# Design review: a minibinder against a 4-fold beta flower protein

The target is a 4-fold beta flower domain-containing protein from Bacteria division WOR-3. Its site is made mostly of loops, with a cluster of methionines bordered by charged side chains.

Target sequence: MTGDLPIYDKFGTAQYRLCDLVFYDYQGKPRGFLVGEAVYDIRGQHRGFYKSYVMRDRMGMVIGFAEGARIEGMTLPLVNIPSVPYRNLPAPEPPPDCNHKDCREGPPKWSMMPLGNMLVL

Starting binder, a helical design of 94 residues: MSVEAELERLEDLARRGTAREVMREFVRLLRSNPELAELLRSLEGGFFREIIDMDEGGIAEYAREVSNDELLDFFEQLLDFYQNPEDYLDEDGQ

Computed backbone of the complex, before any changes:
């Protein structure tokens, strides 16, 4: 039915799954939302961007990627394809102040911030 | 010291030292420089909450997963944000 798109960190480890505009962790817990190209955590704080299979932090540095990503000047790691959870827990609606934002494309360089921490409260 | 001077010093440390030394100094500065702490908290709050309370063991573990070039690039980008927030924030300061 819906896509379940793993988002991998710089080591090729999946940290989130994008499904129906919601980022879930690998226990099925909702951790954030995609509103246009803007990525918000569950409390409505802007955390970065997602565009064309690439996750970027708020400064536009690369923090993660999905299958299909291409970043000029950057070699992406081989990925470890994970087992998908049996179900997702219910996701809340995005808070009302979560507006779409155009993706900020920074340099083709890894953020020092771990992808796994991107959507942690 | 100013946020600009602190970030430039961290850049210099990333060029000369180990990732562990850089992270230790970064955590120390976040604890002792409120303006730098607020800069990181406002921009990367989840990361801020992760690192502000790191002990030496946590710093060492994190340092094994980051390179000096990644640290340098991050501090350069953070400095650019500090000096040019209008390039990063929308009209509501978000």
């Amino acid at each position: 039915m819906t896509g379940d798109l793993p988002i991998y960190d710089k080591f090729g480890t999946a940290q989130y799954r994008l499904c129906d505009l919601v980022f879930y962790d690998y226990q099925g817990k909702p951790r954030g939302f995609l509103v246009g190209e803007a990525v918000y955590d569950i409390r409505g704080q802007h955390r970065g961007f997602y565009k064309s299979y690439v996750m970027r932090d708020r400064m536009g540095m690369v923090i993660g990627f999905a299958e299909g990503a291409r970043i000029e000047g950057m070699t992406l790691p081989l990925v470890n394809i994970p087992s998908v959870p049996y179900r997702n827990l219910p996701a809340p609606e995005p808070p009302p102040d979560c507006n779409h934002k155009d993706c900020r494309e920074g340099p083709p360089k890894w953020s020092m911030m771990p992808l796994g921490n991107m959507l942690v409260l | 010291m100013s946020v600009e001077a602190e970030l430039e010093r961290l850049e210099d440390l990333a060029r000369r030292g180990t990732a562990r030394e850089v992270m230790r100094e970064f955590v120390r500065l976040l604890r002792s420089n409120p303006e730098l702490a607020e800069l990181l908290r406002s921009l990367e709050g989840g990361f801020f909450r992760e690192i502000i309370d790191m002990d030496e063991g946590g710093i060492a573990e994190y340092a094994r997963e980051v390179s000096n070039d990644e640290l340098l690039d991050f501090f350069e980008q953070l400095l650019d944000f500090y000096q040019n927030p209008e390039d990063y924030l929308d009209e509501d300061g978000q």

At the start, the binder's Met23, Phe26, Phe47, Tyr62, Leu71 and Phe74 surround target Met112, while its Leu43, Phe74, Gln77, Leu78 and Tyr88 meet target Met59. Acidic binder residues pair with the target's Lys10, Lys101 and Lys109.

All structures and changes in binding here are computed, not measured. Each trial mutates the reference, meaning the best design so far, and is compared with it.

## Helix 6 and the methionine cluster

Trial 1 changes Glu70 to Leu, Leu71 to Glu, Gln77 to Arg and Asp87 to Arg in the binder, which greatly weakens predicted binding. The variant cannot be placed reliably on the target, so its contacts are unknown. Leu70 cannot keep the salt bridge to target Lys10, and Glu71 puts a charge where leucine lay against target Met112. Both are plausible costs, though neither is isolated. The starting design remains the reference.

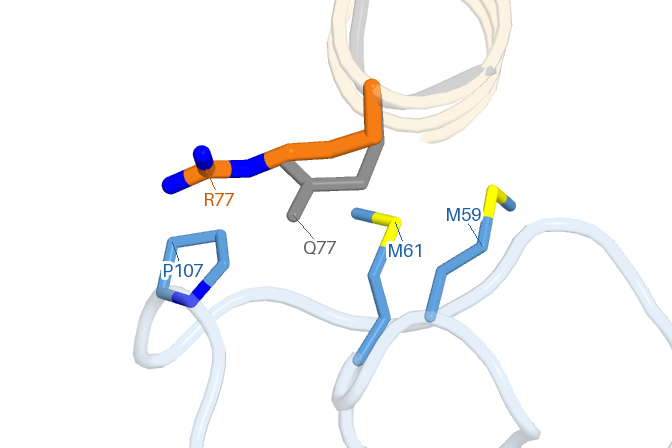
Gln77 to Arg, overlaid on the earlier design's pose, with the old side chain gray, the new one orange and target Met59, Met61 and Pro107 blue. Dashes in these pictures mark polar contacts in a single prediction; only those that persist from model to model count as bonds in the text.

In trial 2, as long as Asp73 to Glu and Leu89 to Phe are included, the binder is expected to fall far short of the reference. The longer Glu73 reaches target Met61 and Pro107 but gives up the salt bridge to Lys109, which binder Asp69 takes over. Position 89 only grazes target Arg58 either way. Binder Phe26, Gln77 and Leu78 lose methionine contacts, suggesting disturbed packing.

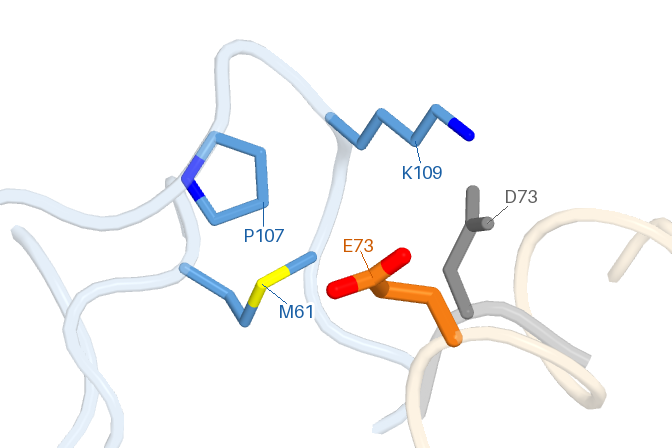
Asp73 to Glu, with target Met61, Pro107 and Lys109.

Trial 3 evaluates Glu44 to Leu, Glu50 to Asp, Glu70 to Gln and Asp87 to Asn. This binder is predicted to bind more strongly than the reference. Leu44 removes a negative charge near target Asp57, probably easing repulsion. Asp50 hydrogen-bonds to target Asn117, and the Asn87 backbone to target Arg104. Gln70 trades the salt bridge with target Lys10 for hydrogen bonds to that lysine and the Ser111 backbone. Binder Met23 and Phe26 slip off target Met112. No one mutation can take the credit, and all four carry forward.

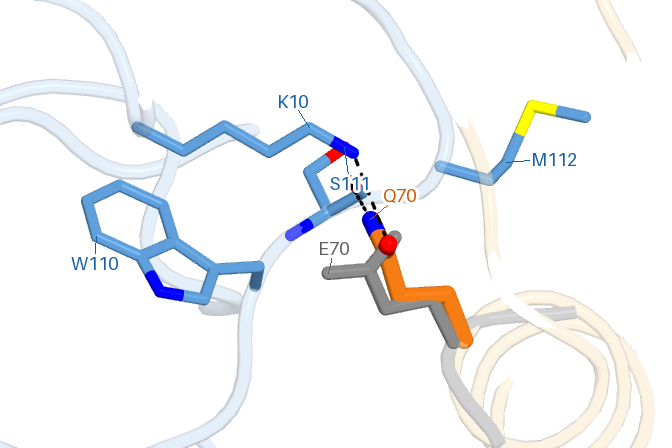
Glu70 to Gln, with target Lys10, Trp110, Ser111 and Met112.

With Phe74 to Trp and Gln77 to Arg in place, the trial 4 binder is predicted to outperform the reference. Trp74 keeps target Met59 and Met112, extends to Met61 and Ser111, and hydrogen-bonds to Asp57, which a phenyl ring cannot do. Arg77 preserves the bond to the target's Met59 backbone and also rests on Pro107. Binder Met23 and Phe26 return to target Met112. The larger side chains seem to fill the site better, and both join the reference.

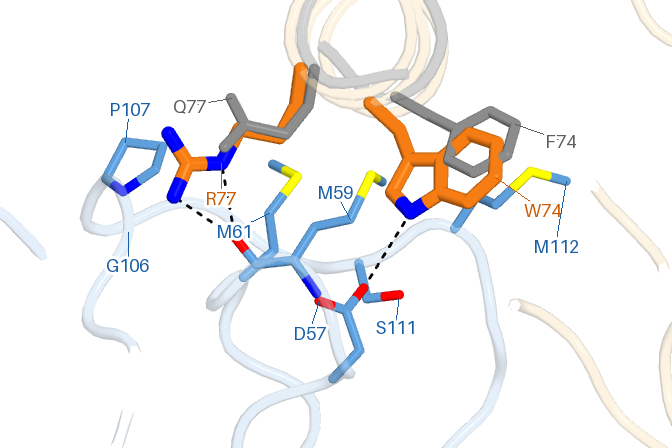
Phe74 to Trp and Gln77 to Arg, with target Asp57, Met59, Met61, Pro107, Ser111 and Met112.

## The central patch and the Arg58 flank

Trial 5 logs Ser42 to Arg and Phe47 to Tyr, and predicted affinity worsens sharply. Arg42 loses serine's side-chain hydrogen bond to target Arg58 and the backbone bond to Arg47, and its charge may suit these arginines poorly. Tyr47 keeps the same partners as phenylalanine, but neighbouring Gly46 loses its backbone bond to target Val120. Neither mutation is kept.

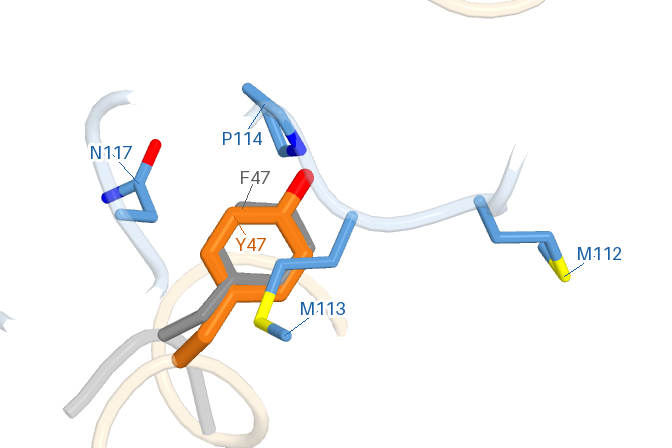
Phe47 to Tyr, with target Met112, Met113, Pro114 and Asn117.

For trial 6, with Met23 to Asn, Arg77 to Lys, Phe81 to Leu and Gln94 to Met, the modelled interface is likely far worse than that of the reference. No dependable complex emerges. In the reference, Met23 touches target Met112, while Arg77 and Phe81 cover target Met59, so smaller or more polar replacements may leave these methionines less well enclosed.

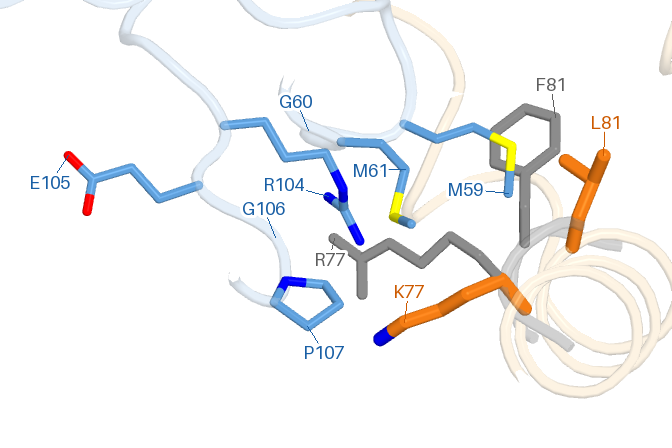
Arg77 to Lys and Phe81 to Leu, with target Met59, Met61, Arg104 and Pro107.

Trial 7 changes Ser42 to Asp, Gly45 to Pro, Asp53 to Ser and Trp74 to Phe, which greatly weakens predicted binding. Phe74 loses target Asp57, Met61 and Ser111, and Asp42 retains only a backbone bond to target Arg58. Pro45 leans on target Arg47, while position 53 still has no lasting contact. The binder shifts, and its Gly46 releases target Val120. Both the smaller ring and proline's rigid backbone could contribute.

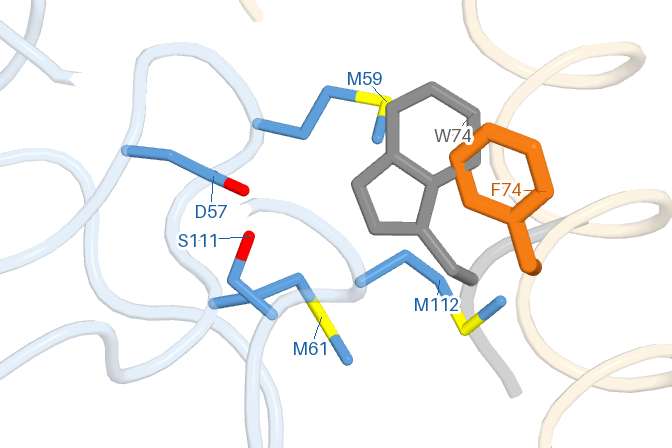
Trp74 to Phe, with target Asp57, Met59, Met61, Ser111 and Met112.

In trial 8, as long as it carries Phe26 to Ala, Glu65 to Arg, Leu71 to Arg and Leu78 to Thr, the binder is expected to trail the reference badly. Its placement is too uncertain to read contacts from. The mutations strip hydrophobic partners from target Met112 and Met59 and add positive charge near Lys10. They may also unsettle the binder's own core.

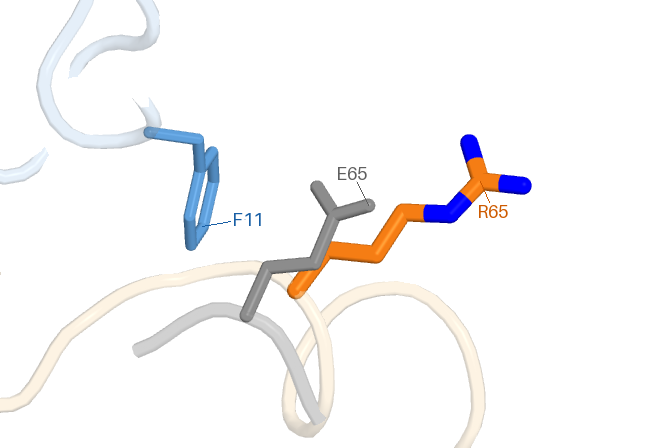
Glu65 to Arg, overlaid on the earlier design's pose, with target Phe11.

Trial 9 evaluates Phe47 to Tyr and Phe81 to Tyr. This binder is predicted to bind far more weakly than the reference. Both rings keep their partners, and Tyr81 even adds a hydrogen bond to target Arg58. However, binder Ser42 loses its side-chain bond to that arginine, and binder Met23 and Tyr62 leave target Met112 and Pro114, respectively. The Tyr62 loss also accompanies Tyr47 in trial 5, hinting that the added hydroxyl displaces neighbours.

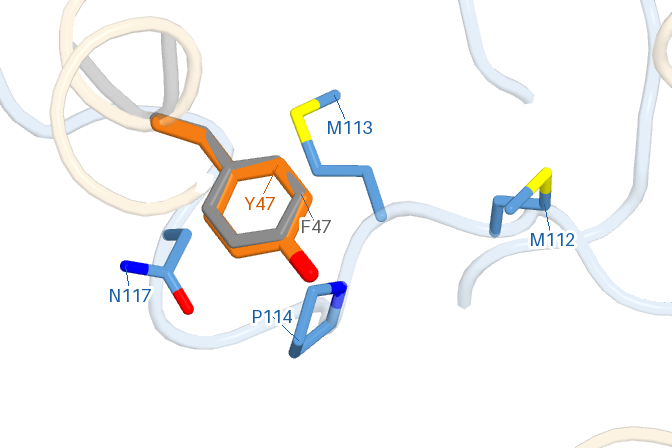
Phe47 to Tyr, with target Met112, Met113, Pro114 and Asn117.

With Glu65 to Gln and Trp74 to Phe in place, the trial 10 binder is predicted to underperform the reference by a wide margin. Gln65 keeps the backbone bond to target Lys10 but comes away from Phe11. Phe74 again forfeits target Asp57, Met61 and Ser111. This strengthens the case for tryptophan, although position 74 does not change alone.

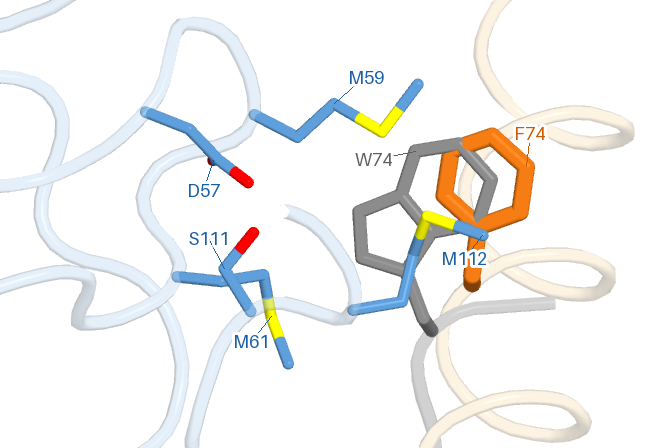
Trp74 to Phe, with target Asp57, Met59, Met61, Ser111 and Met112.

## The charged rim and its neighbours

Trial 11 logs Ser42 to Asp and Tyr88 to Ile, and predicted affinity is roughly maintained. Asp42 keeps the backbone bonds to target Arg47 and Arg58 and forms a salt bridge with the latter. Ile88 loses tyrosine's contacts with target Met59 and Arg104, and binder Asn87 and Asp90 release target Arg104 and Lys101. A gain on one side may offset a loss on the other. The reference is unchanged.

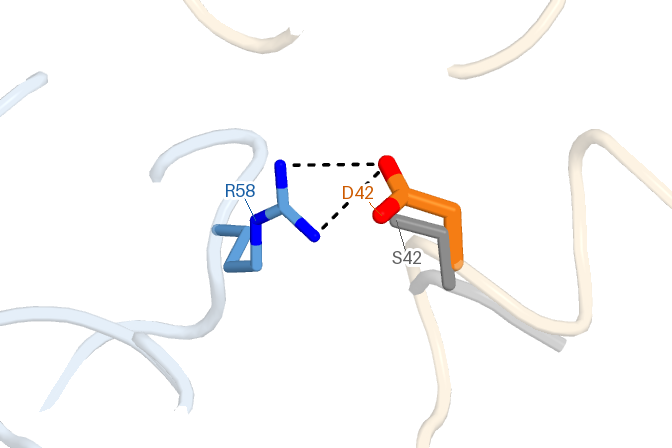
Ser42 to Asp, with target Arg58.

For trial 12, with Gly45 to Ser, Glu65 to Trp, Gln70 to Tyr and Trp74 to Ala, the computed interface is likely much poorer than that of the reference. No trustworthy binding arrangement is found. Alanine presumably leaves a hollow where tryptophan spans the target's methionines, and the new rings at 65 and 70 may crowd target Lys10.

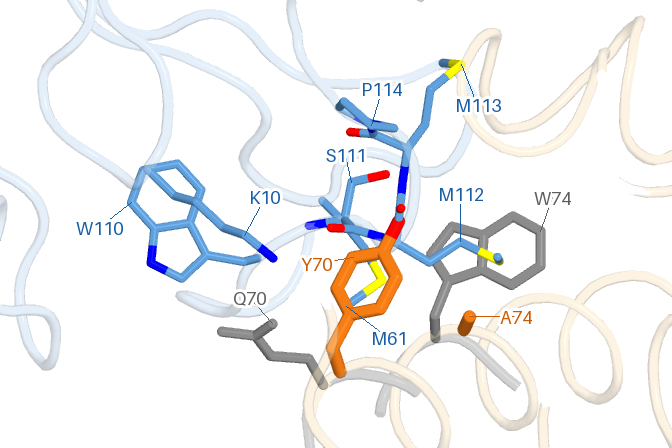
Gln70 to Tyr and Trp74 to Ala, overlaid on the earlier design's pose, with target Lys10, Met61, Trp110, Ser111 and Met112.

Trial 13 changes Leu44 to Ile and Leu89 to Lys, which sharply weakens predicted binding. Ile44 settles against target Met113, and the Lys89 backbone bonds to target Arg104. Elsewhere, binder Ser42 loses its backbone bond to target Arg47 and its side-chain bond to Arg58, and binder Gln70 leaves target Trp110. Beta-branched isoleucine may strain helix 3, but the contacts do not clearly explain so large a drop.

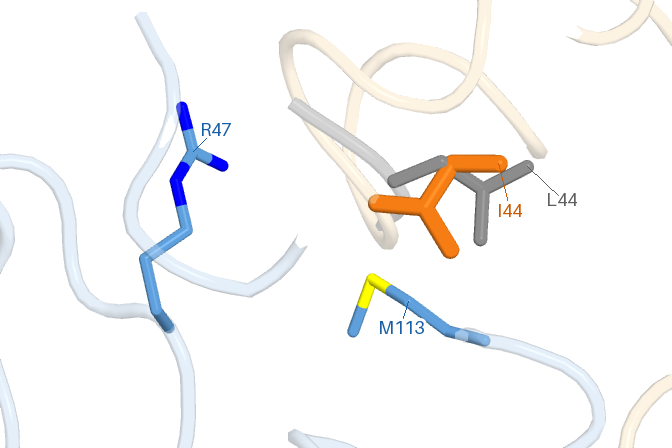
Leu44 to Ile, with target Arg47 and Met113.

In trial 14, as long as Glu65 to Lys and Arg77 to Tyr are present, the binder is expected to lag far behind the reference. Lys65 keeps the old contacts, though it brings a like charge toward target Lys10. Tyr77 still covers target Met59, Met61 and Pro107 but lacks the hydrogen bond to the Met59 backbone, so packing alone may not suffice here. Binder Leu43 and Leu71 also lose methionine contacts.

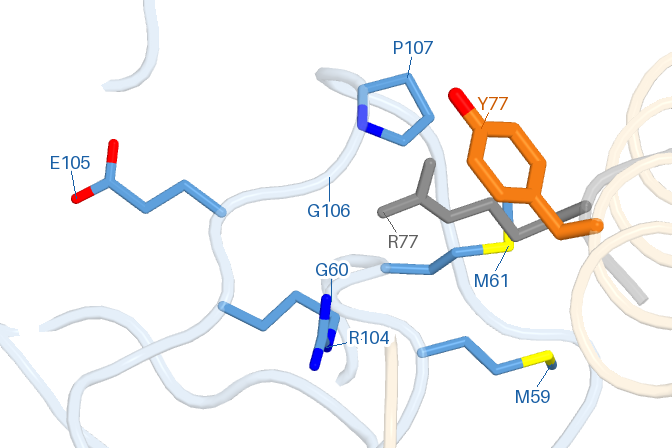
Arg77 to Tyr, with target Met59, Met61, Arg104 and Pro107.

Trial 15 evaluates Gly46 to Glu, Asp73 to Glu, Leu89 to Lys and Asp90 to Lys. This binder is predicted to bind far more weakly than the reference, and its position on the target is unresolved. Lys90 reverses the charge paired with target Lys101, and Glu46 adds bulk where the backbone meets target Val120. Glu73 may miss its salt bridge, as in trial 2. Any of these could matter.

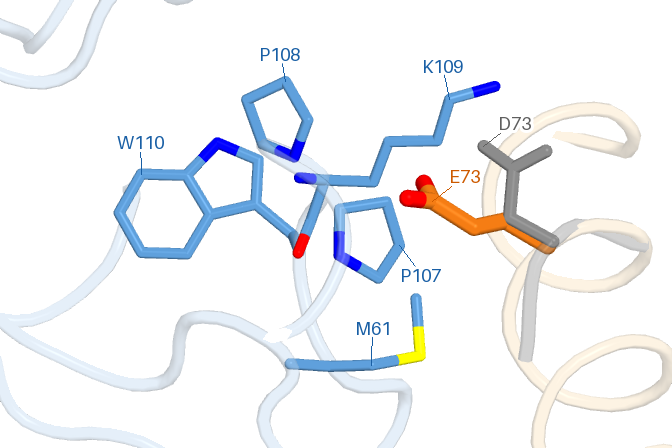
Asp73 to Glu, overlaid on the earlier design's pose, with target Met61, Pro107, Lys109 and Trp110.

With Glu4 to Pro, Leu44 to Asp, Tyr62 to Gln and Gln70 to Glu in place, the trial 16 binder is predicted to underperform the reference. Glu70 restores the salt bridge to target Lys10, but Gln62 loses tyrosine's hold on target Met112 and Pro114. Asp44 touches target Met113, and Pro4 makes no lasting contact. Bonds to target Lys109, Asn117 and Val120 also disappear, and the losses apparently outweigh the recovered bridge.

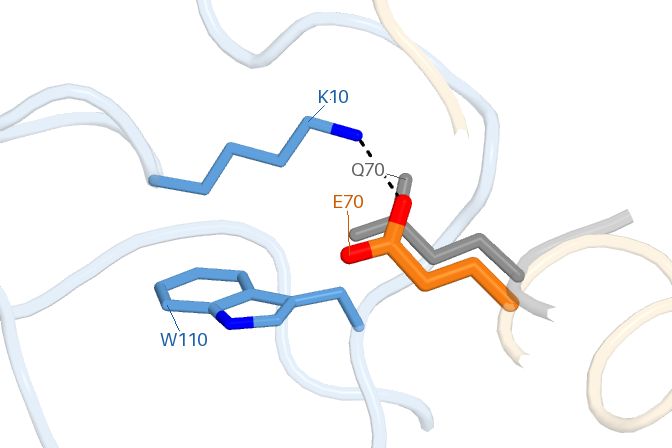
Gln70 to Glu, with target Lys10 and Trp110.

## The whole interface

The best design comes from trial 4 and is predicted to bind far better than the start. It carries Glu44 to Leu, Glu50 to Asp, Glu70 to Gln, Phe74 to Trp, Gln77 to Arg and Asp87 to Asn, and its interface is modelled with confidence.

Final sequence: MSVEAELERLEDLARRGTAREVMREFVRLLRSNPELAELLRSLLGGFFRDIIDMDEGGIAEYAREVSNDQLLDWFERLLDFYQNPENYLDEDGQ

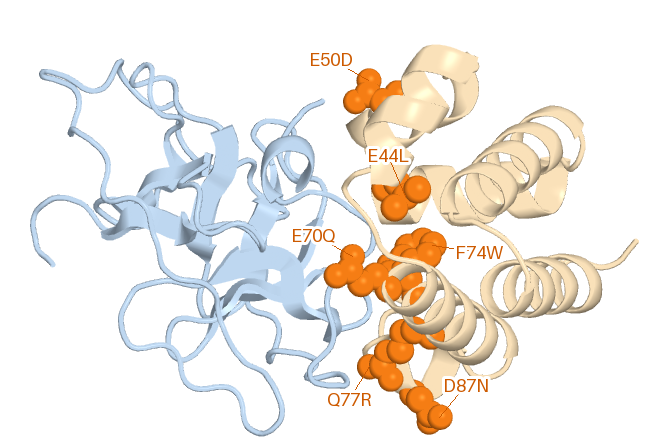
The final complex, with the target pale blue, the binder pale orange and side chains that differ from the start as orange spheres.

Every trial combines mutations, so preferences at single positions are inferences. At the centre, the predictions favor hydrophobic cover for the target's methionines: binder Met23, Phe26, Tyr62 and Leu71 around Met112, Phe47 on Met113, and Leu43, Leu78 and Phe81 around Met59. They especially favor binder side chains that both pack and hydrogen-bond, as Trp74 does with its bond to target Asp57, Arg77 to the Met59 backbone and Tyr62 to the Met112 backbone.

At the rim, they favor binder Asp73 and Asp90 opposite target Lys109 and Lys101, Asp50 beside target Asn117, and neutral Leu44, Gln70 and Asn87. Binder position 42 appears to accept serine or aspartate beside target Arg58, and Gly46 lets the backbone approach target Val120.

The predictions argue against shrinking binder Trp74, charging Leu71, lengthening Asp73, replacing Phe47 with tyrosine, or placing positive charge at 42, 65 or 90, near the target's arginines and lysines. They also discourage gaining a local contact at the expense of established ones elsewhere.